Nanobody mutations against a CSD domain-containing protein

The target is a CSD domain-containing protein from Rhodospirillales.

Target sequence: MSDYQGDGGDVREVRGKIKWFRADKGYGFVTPADGSSDVFLHISALKDAGLQDAPEGSSIHCEVGQGRKGIQVLRIISLDTSTATARPPRRPSMPPRMSDH

Starting nanobody, numbered sequentially along the chain: QVQLVETGGGLVQAGGSLRLSCAASGNVFGLAEMGWFRQAPGKQRELVAAITLAGTTNYADSVKGRFTISRDNTKGSVYLQMNSLKPEDTAVYYCAAEEISSDEDGETYWGRGTQVTVSS

Predicted structure:
Amino acid sequence: MSDYQGDGGDVREVRGKIKWFRADKGYGFVTPADGSSDVFLHISALKDAGLQDAPEGSSIHCEVGQGRKGIQVLRIISLDTSTATARPPRRPSMPPRMSDH
Amino acid sequence: QVQLVETGGGLVQAGGSLRLSCAASGNVFGLAEMGWFRQAPGKQRELVAAITLAGTTNYADSVKGRFTISRDNTKGSVYLQMNSLKPEDTAVYYCAAEEISSDEDGETYWGRGTQVTVSS
Repeated sequence: MSDYQGDGGDVREVRGKIKWFRADKGYGFVTPADGSSDVFLHISALKDAGLQDAPEGSSIHCEVGQGRKGIQVLRIISLDTSTATARPPRRPSMPPRMSDH
Repeated sequence: QVQLVETGGGLVQAGGSLRLSCAASGNVFGLAEMGWFRQAPGKQRELVAAITLAGTTNYADSVKGRFTISRDNTKGSVYLQMNSLKPEDTAVYYCAAEEISSDEDGETYWGRGTQVTVSS
């Protein structure tokens, strides 16, 4: 388990869409349907649910709560990829420079 | 805000080894990809090695098989084990870390660098 989670935090169920996810980077984000702030999604949550990827635009139902990196997905209840959108080729996992700033 | 400080540089004979360490301070849990770059005098800064949150590594061709990157996410530290060093490895080595961002476009933090000098 790569993310640390403290005992006894508020957990809520969230329905939303995968904003983006990069398996090569190990994380992505969920956009909640209710318009609340984007939620961090670590690859470990996908693996715990038996998933390897979360294509952009997929519908997600998950539990969300406080984790080490802020509010994040704690557990995926379901992922429906039938709503996924076509994407351009992903950016390289490691650019030649970390940033041009 | 994150600050990065490199240690472990120095002078070593060709064929030798060095281990570089990079300590992050501040919001260390907000870091995604971390890596090492190097710059020799009169040359452009180039990638040496990088490691993602998933643990996926990427190395420059010139260092494959000789250098190994690793990280400790609980400390926000990244390391570079450099074996079979060659004079062409002589450079200032910089630690870099990408901030986690929901827009795939996080800030990159840079250390001040540590000198590695490999004598023939």

All structures and binding changes described here are computational predictions, not observations.

The first mutant is G35D/S101N/S102R. In the nanobody, Gly35 grazes target Met98 and Ser101 grazes target Trp20, Tyr27 and Phe29, while Ser102 rests on that phenylalanine and makes backbone hydrogen bonds to target Lys19 and Trp20. Basically, the trio pushes predicted binding downward. No reliable pose emerges, so the cause is unclear. The starting design remains the baseline, which each mutant builds on and replaces only by outperforming it.

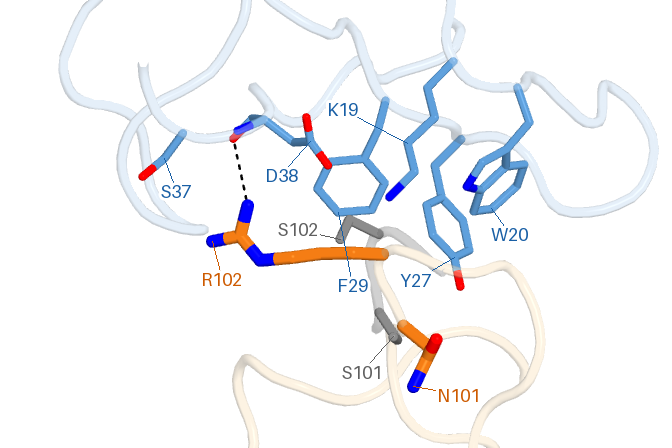
S102R and S101N near target Lys19, Trp20, Tyr27 and Phe29, with old side chains gray, new ones orange and target residues blue. Here and below, any dashes link polar atoms that lie close in one sampled model; the text follows the consensus of the predictions, so the two can differ.

S102P/T108I changes the same CDR3 serine and a threonine that brushes target Met98 and Ser99. Taken together, the mutations appear to favor predicted binding, and they enter the baseline. Pro102 keeps the serine's contacts, Ile108 settles against target Met98, and nanobody Glu104 gains a salt bridge to target Arg90. Isoleucine plausibly suits the greasy methionine better, though neither mutation is tested alone.

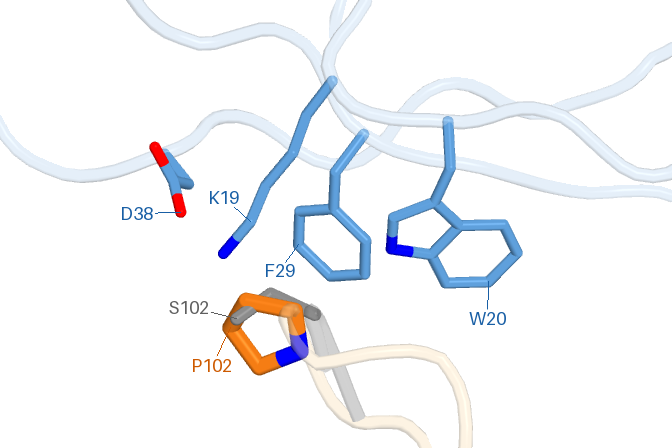
S102P beside target Lys19, Trp20 and Phe29.

T52I/L53Y/N58E alters CDR2. Thr52 hydrogen-bonds to the backbone of target Asp24, Leu53 bonds backbone to backbone with target Lys25 and leans on Tyr27 and Lys69, and Asn58 skims target Ser93. Introduced into this binder, the set is a predicted setback. Both hydrogen bonds disappear, which may explain it. Tyr53 lies against target His42 and Lys69, and Glu58 finds no lasting partner.

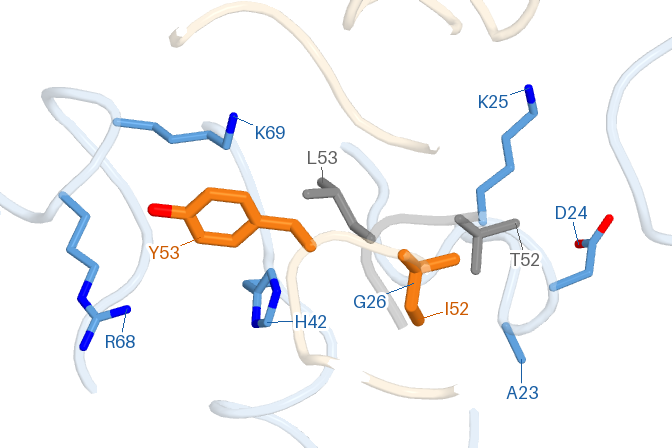
L53Y and T52I near target Asp24, Lys25, His42 and Lys69.

T52N replaces just the threonine, which contacts target Asp24 and Lys25. With this mutation, affinity is expected to increase, and Asn52 joins the baseline. It preserves the bond to the Asp24 backbone. Nanobody Leu31 and Leu53 gain backbone hydrogen bonds to target Lys69 and His42 respectively, and Leu53 reaches target Phe40, although the Arg90 salt bridge goes. The small amide may help the neighboring loops seat.

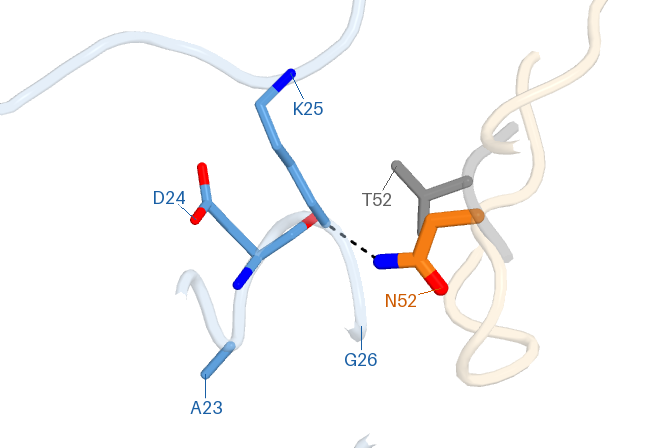
T52N beside target Ala23, Asp24, Lys25 and Gly26.

G35T adds a side chain to a glycine now just within reach of target Met94. Predicted binding with G35T worsens. Thr35 makes no stable target contact, the nanobody shifts, and its Glu104 loses a backbone hydrogen bond to target Lys25. This position may have little spare room.

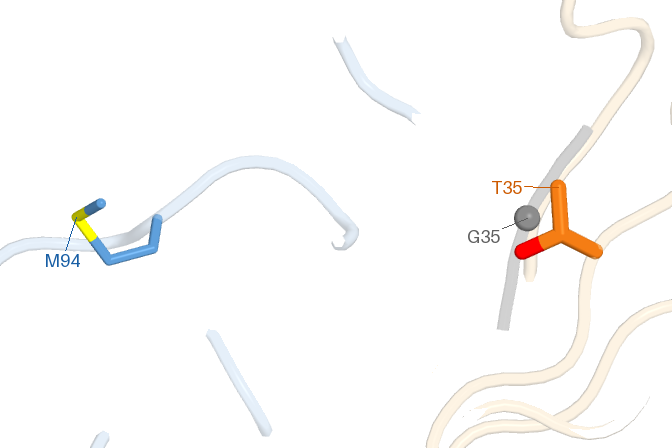
G35T near target Met94.

E98Y/I100M/P102W reworks CDR3. Glu98 forms a salt bridge with target Lys25, Ile100 nestles among target Tyr27, Phe29, Phe40 and Lys69, and Pro102 holds the Lys19 and Trp20 bonds. Against the target, the trio makes for a much worse predicted binder. There is no dependable pose to inspect, but the lost charge and added bulk are both suspects.

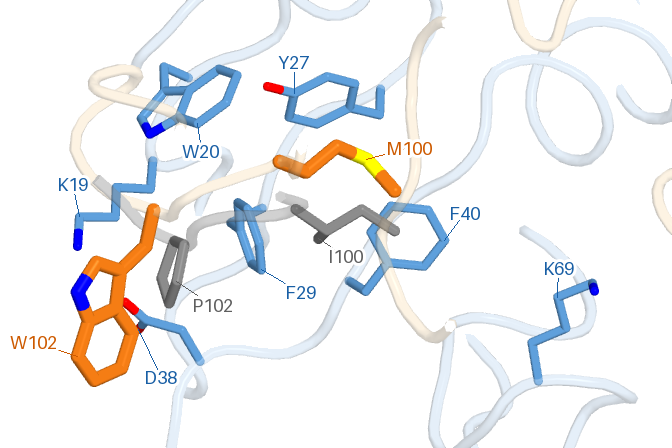
P102W and I100M among target Trp20, Tyr27, Phe29 and Phe40.

N52K/L53V replaces the asparagine bonded to target Asp24 and the leucine that touches target Lys25, Tyr27, Phe40 and His42. Basically, the pair pushes computed binding downward. Lys52 touches Asp24 without a hydrogen bond or salt bridge, and the shorter Val53 loses Phe40 and its backbone bonds. Nanobody Arg71 also approaches target Lys69, possibly adding repulsion.

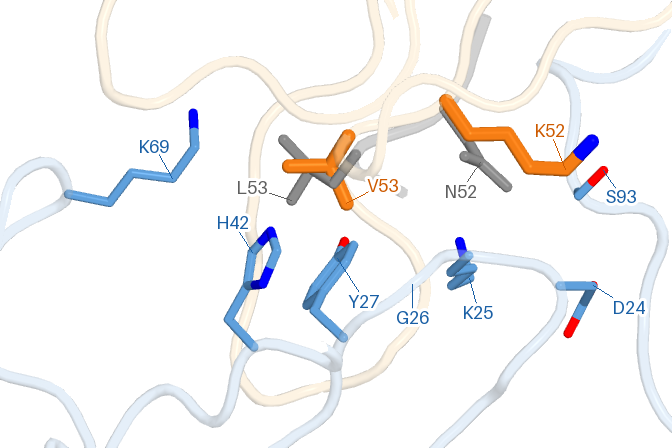
L53V and N52K near target Asp24, Lys25, Tyr27 and His42.

A54G/E99S/P102S changes an alanine that skims target Lys25, Gly26 and Ile43, a glutamate that skims target Tyr27, and the proline resting on target Phe29. Taken as a set, it appears to favor binding in the prediction and becomes the baseline. Gly54 and Ser99 remain marginal, and the restored Ser102 makes the same contacts as proline. The contacts do not explain the gain, but proline is evidently dispensable.

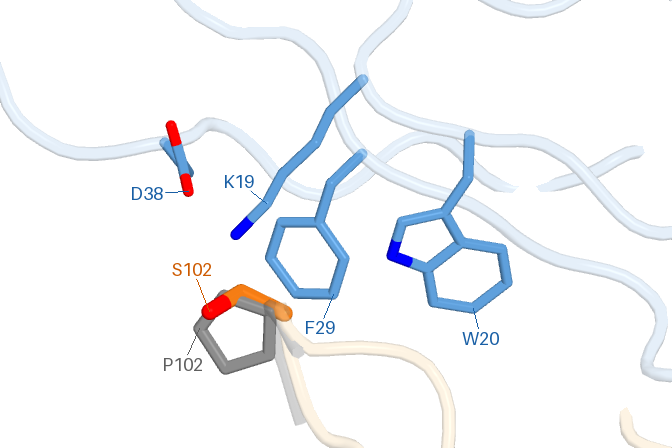
P102S beside target Lys19, Trp20 and Phe29.

G35S/N52L/I100L changes the glycine near target Met94, the asparagine now bonded to the backbones of target Ala23 and Asp24, and the isoleucine in the target's aromatic cluster. Introduced into this binder, it is a large predicted setback. The pose moves, Leu52 cannot make the side-chain hydrogen bonds, and Leu100 misses target Phe29. Nanobody Ser101 and Glu104 lose backbone bonds too, so the damage may be cumulative.

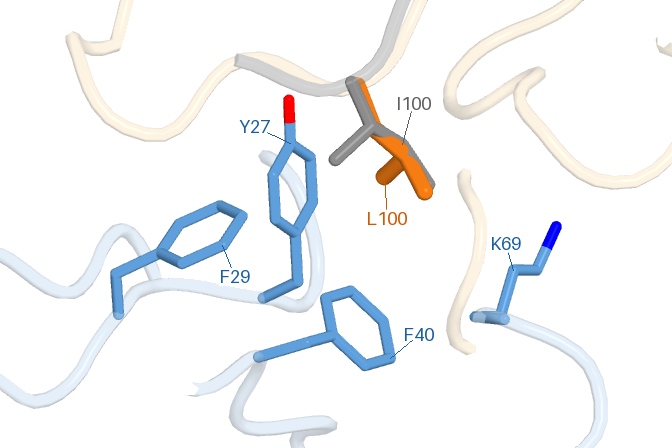
I100L among target Tyr27, Phe29, Phe40 and Lys69.

S101Y/D105E replaces a serine whose backbone bonds to target Tyr27 and an aspartate that pairs with target Lys25 and Arg91. With these mutations, predicted affinity decreases sharply. Tyr101 loses the bond and only brushes the aromatics, while Glu105 has no consistent partner. The right charge seems insufficient without the right geometry.

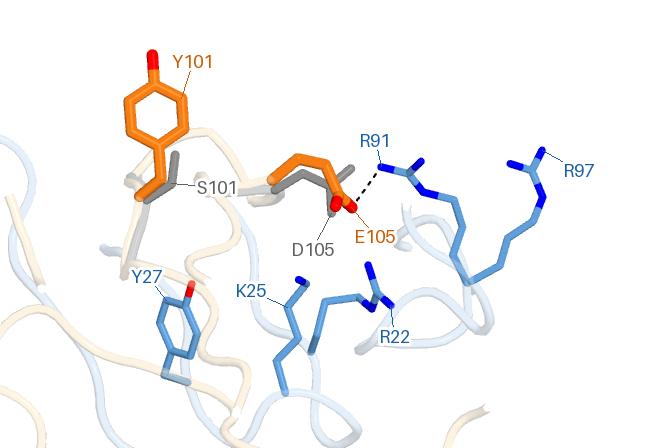
S101Y and D105E near target Lys25, Tyr27 and Arg91.

L31P/I100M/S101N alters CDR1's Leu31, backbone-bonded to target Lys69, along with Ile100 and Ser101, which both meet target Tyr27. Modelled binding with this trio worsens greatly. Both backbone bonds vanish, and Met100 keeps target Tyr27 and Phe40 but loses Phe29 and Lys69. Proline lacks a backbone NH, and flexible methionine may fill the aromatic patch less well.

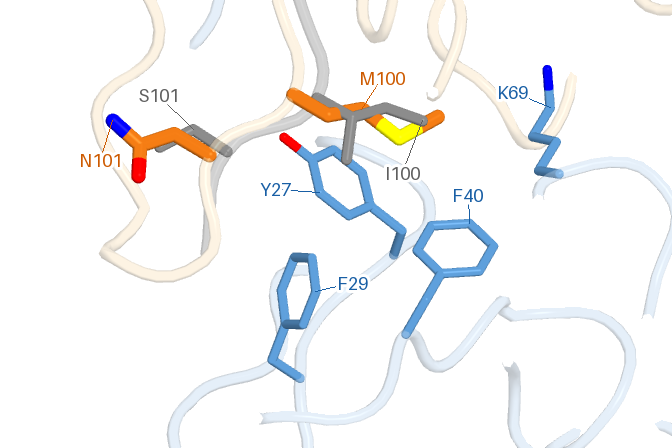
I100M and S101N near target Tyr27, Phe29, Phe40 and Lys69.

E33L/E98F/S102Q replaces the glutamate hydrogen-bonded to the backbone of target Met94, the glutamate paired with target Lys25, and the serine beside target Trp20. Against the target, this makes for a far worse binder by prediction. The complex cannot be placed with confidence. Neither leucine nor phenylalanine could reproduce those polar interactions, which is one possible reason.

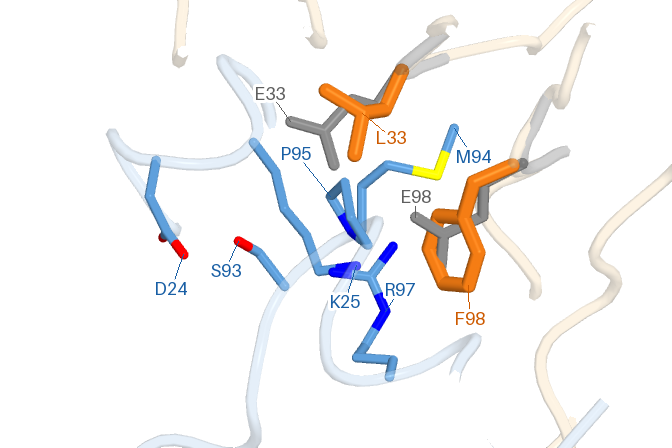
E33L and E98F laid onto the baseline's pose, near target Lys25 and Met94.

F29Y/G54R/D103G changes the nanobody's own Phe29, which contacts target Arg68 and Lys69, a glycine at the edge of target Ile43, and an aspartate paired with target Lys19. Basically, it pushes predicted binding steeply downward. Tyr29 keeps its contacts, but Arg54 reaches Ile43 and sits near positively charged target Lys47, and Gly103 forfeits the salt bridge. Electrostatics is the likely cause, despite a regained bridge to target Arg90.

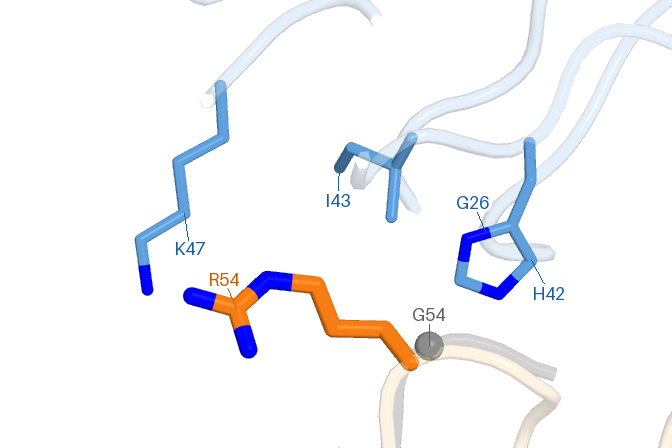
G54R near target His42, Ile43 and Lys47.

F29W/L53S/S101D alters that same phenylalanine by target Arg68, the leucine against target Tyr27, Phe40 and His42, and the serine bonded to Tyr27. Taken together, these appear to disfavor computed binding strongly. No trustworthy pose results. Losing leucine's hydrophobic surface could contribute, but the three effects cannot be separated.

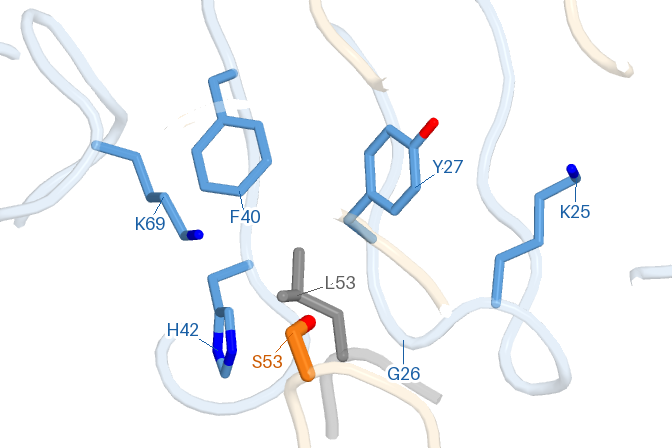
L53S laid onto the baseline's pose, near target Tyr27, Phe40 and His42.

L53V/I100D changes two nanobody side chains that share target Tyr27 and Phe40. Introduced into this binder, the pair is a major predicted setback. The binding mode becomes uncertain. Valine offers less reach, and aspartate would probably pay heavily to bury its charge among aromatic rings.

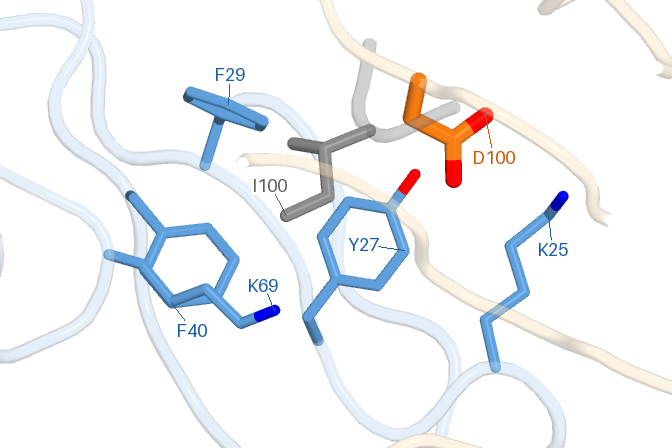
I100D laid onto the baseline's pose, among target Tyr27, Phe29 and Phe40.

L31I/L53Q/I100L alters the leucine bonded to target Lys69 and the same two hydrophobic residues over target Phe40. In this case, affinity is expected to decrease greatly. Ile31 loses its backbone bond, Gln53 keeps its own but leaves Phe40, and Leu100 again misses target Phe29. Shape seems to matter here even between isomers.

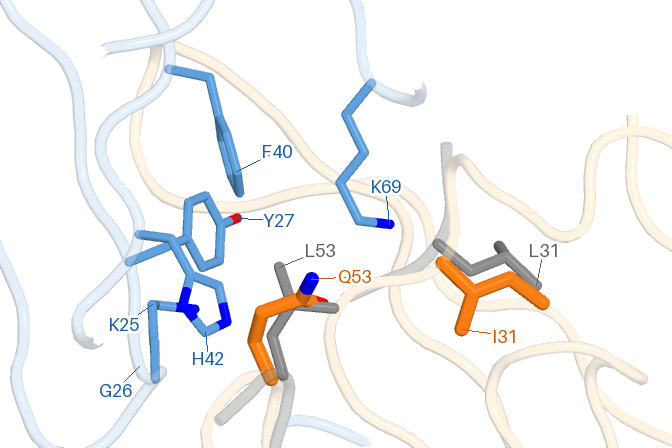
L53Q and L31I near target Tyr27, Phe40, His42 and Lys69.

S101A removes the hydroxyl from the serine whose backbone bonds to target Tyr27. Predicted binding with S101A worsens. That bond survives, but nanobody Asp103 loses its salt bridge to target Lys19. Since both smaller and larger replacements occur in poorer mutants, serine may help hold CDR3 in shape.

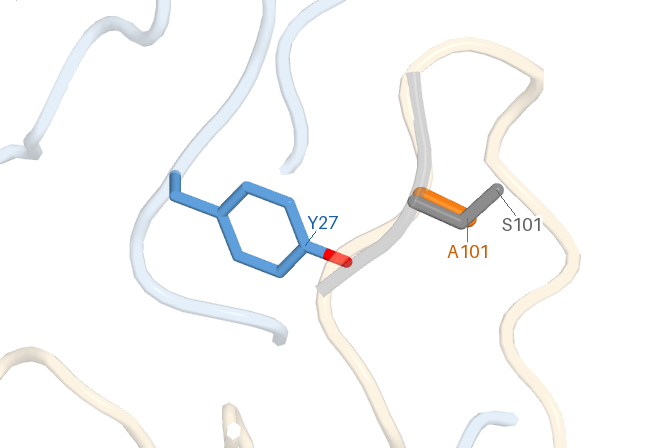
S101A beside target Tyr27.

E104D shortens a glutamate that lies against target Trp20 and Arg22, forms a salt bridge with Arg22, and bonds through its backbone to target Lys25. Against the target, E104D makes for a worse predicted binder. Asp104 keeps Trp20 and bridges both Arg22 and Lys25, but loses the backbone bond and the snug contact with Arg22. The added salt bridge apparently does not compensate.

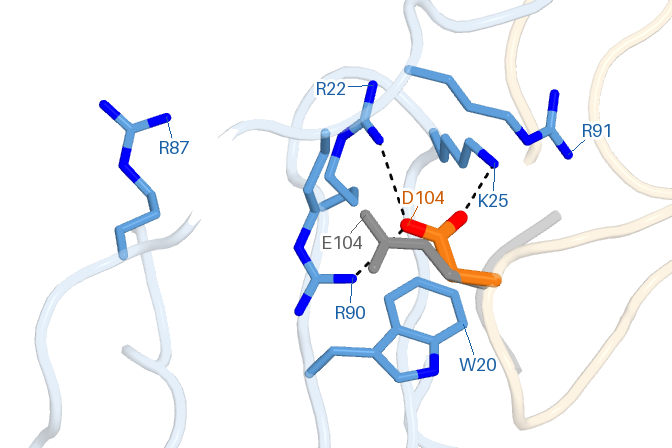
E104D near target Trp20, Arg22 and Lys25.

The best design overall carries T52N/A54G/E99S/T108I, with position 102 back at serine. It has a confidently modelled interface and is predicted to bind far better than the starting nanobody.

Final sequence: QVQLVETGGGLVQAGGSLRLSCAASGNVFGLAEMGWFRQAPGKQRELVAAINLGGTTNYADSVKGRFTISRDNTKGSVYLQMNSLKPEDTAVYYCAAESISSDEDGEIYWGRGTQVTVSS

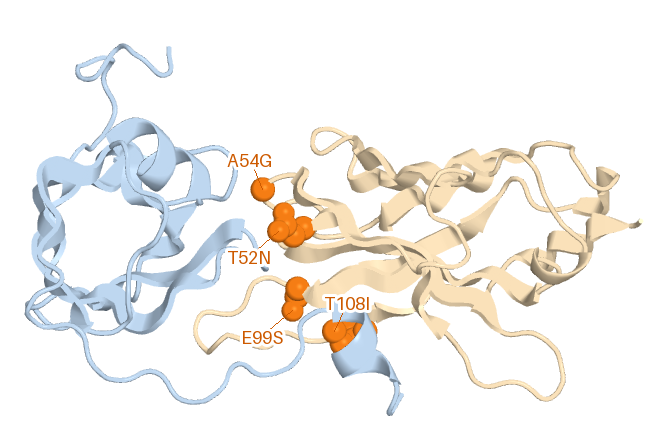
The final complex, with the target pale blue, the nanobody pale orange and side chains that differ from the start as orange spheres.

The predictions favor a binder that covers the target's aromatic patch of Tyr27, Phe29 and Phe40 with well-fitted aliphatic side chains, here Leu53 and Ile100. Every mutant replacing either fares worse, though always with other mutations present. Target Met98 offers another hydrophobic site, met by nanobody Phe37, Ala96, Ile108 and Trp110. The target's basic Lys19, Arg22, Lys25 and Arg91 call for acids of suitable length, namely Glu98, Asp103, Glu104 and Asp105.

Single mutations give the clearest guidance, favoring nanobody Asn52 against the target's Asp24 backbone, Gly35 over threonine, Ser101 over alanine and Glu104 over aspartate. The predictions also favor preserving the backbone hydrogen bonds of nanobody Phe29, Leu31, Leu53 and Ser102, and the bond from Glu33 to target Met94. Combined mutants suggest avoiding large side chains at binder positions 101 and 102, positive charge at 54, and anything at 52 that gives up its hydrogen bond.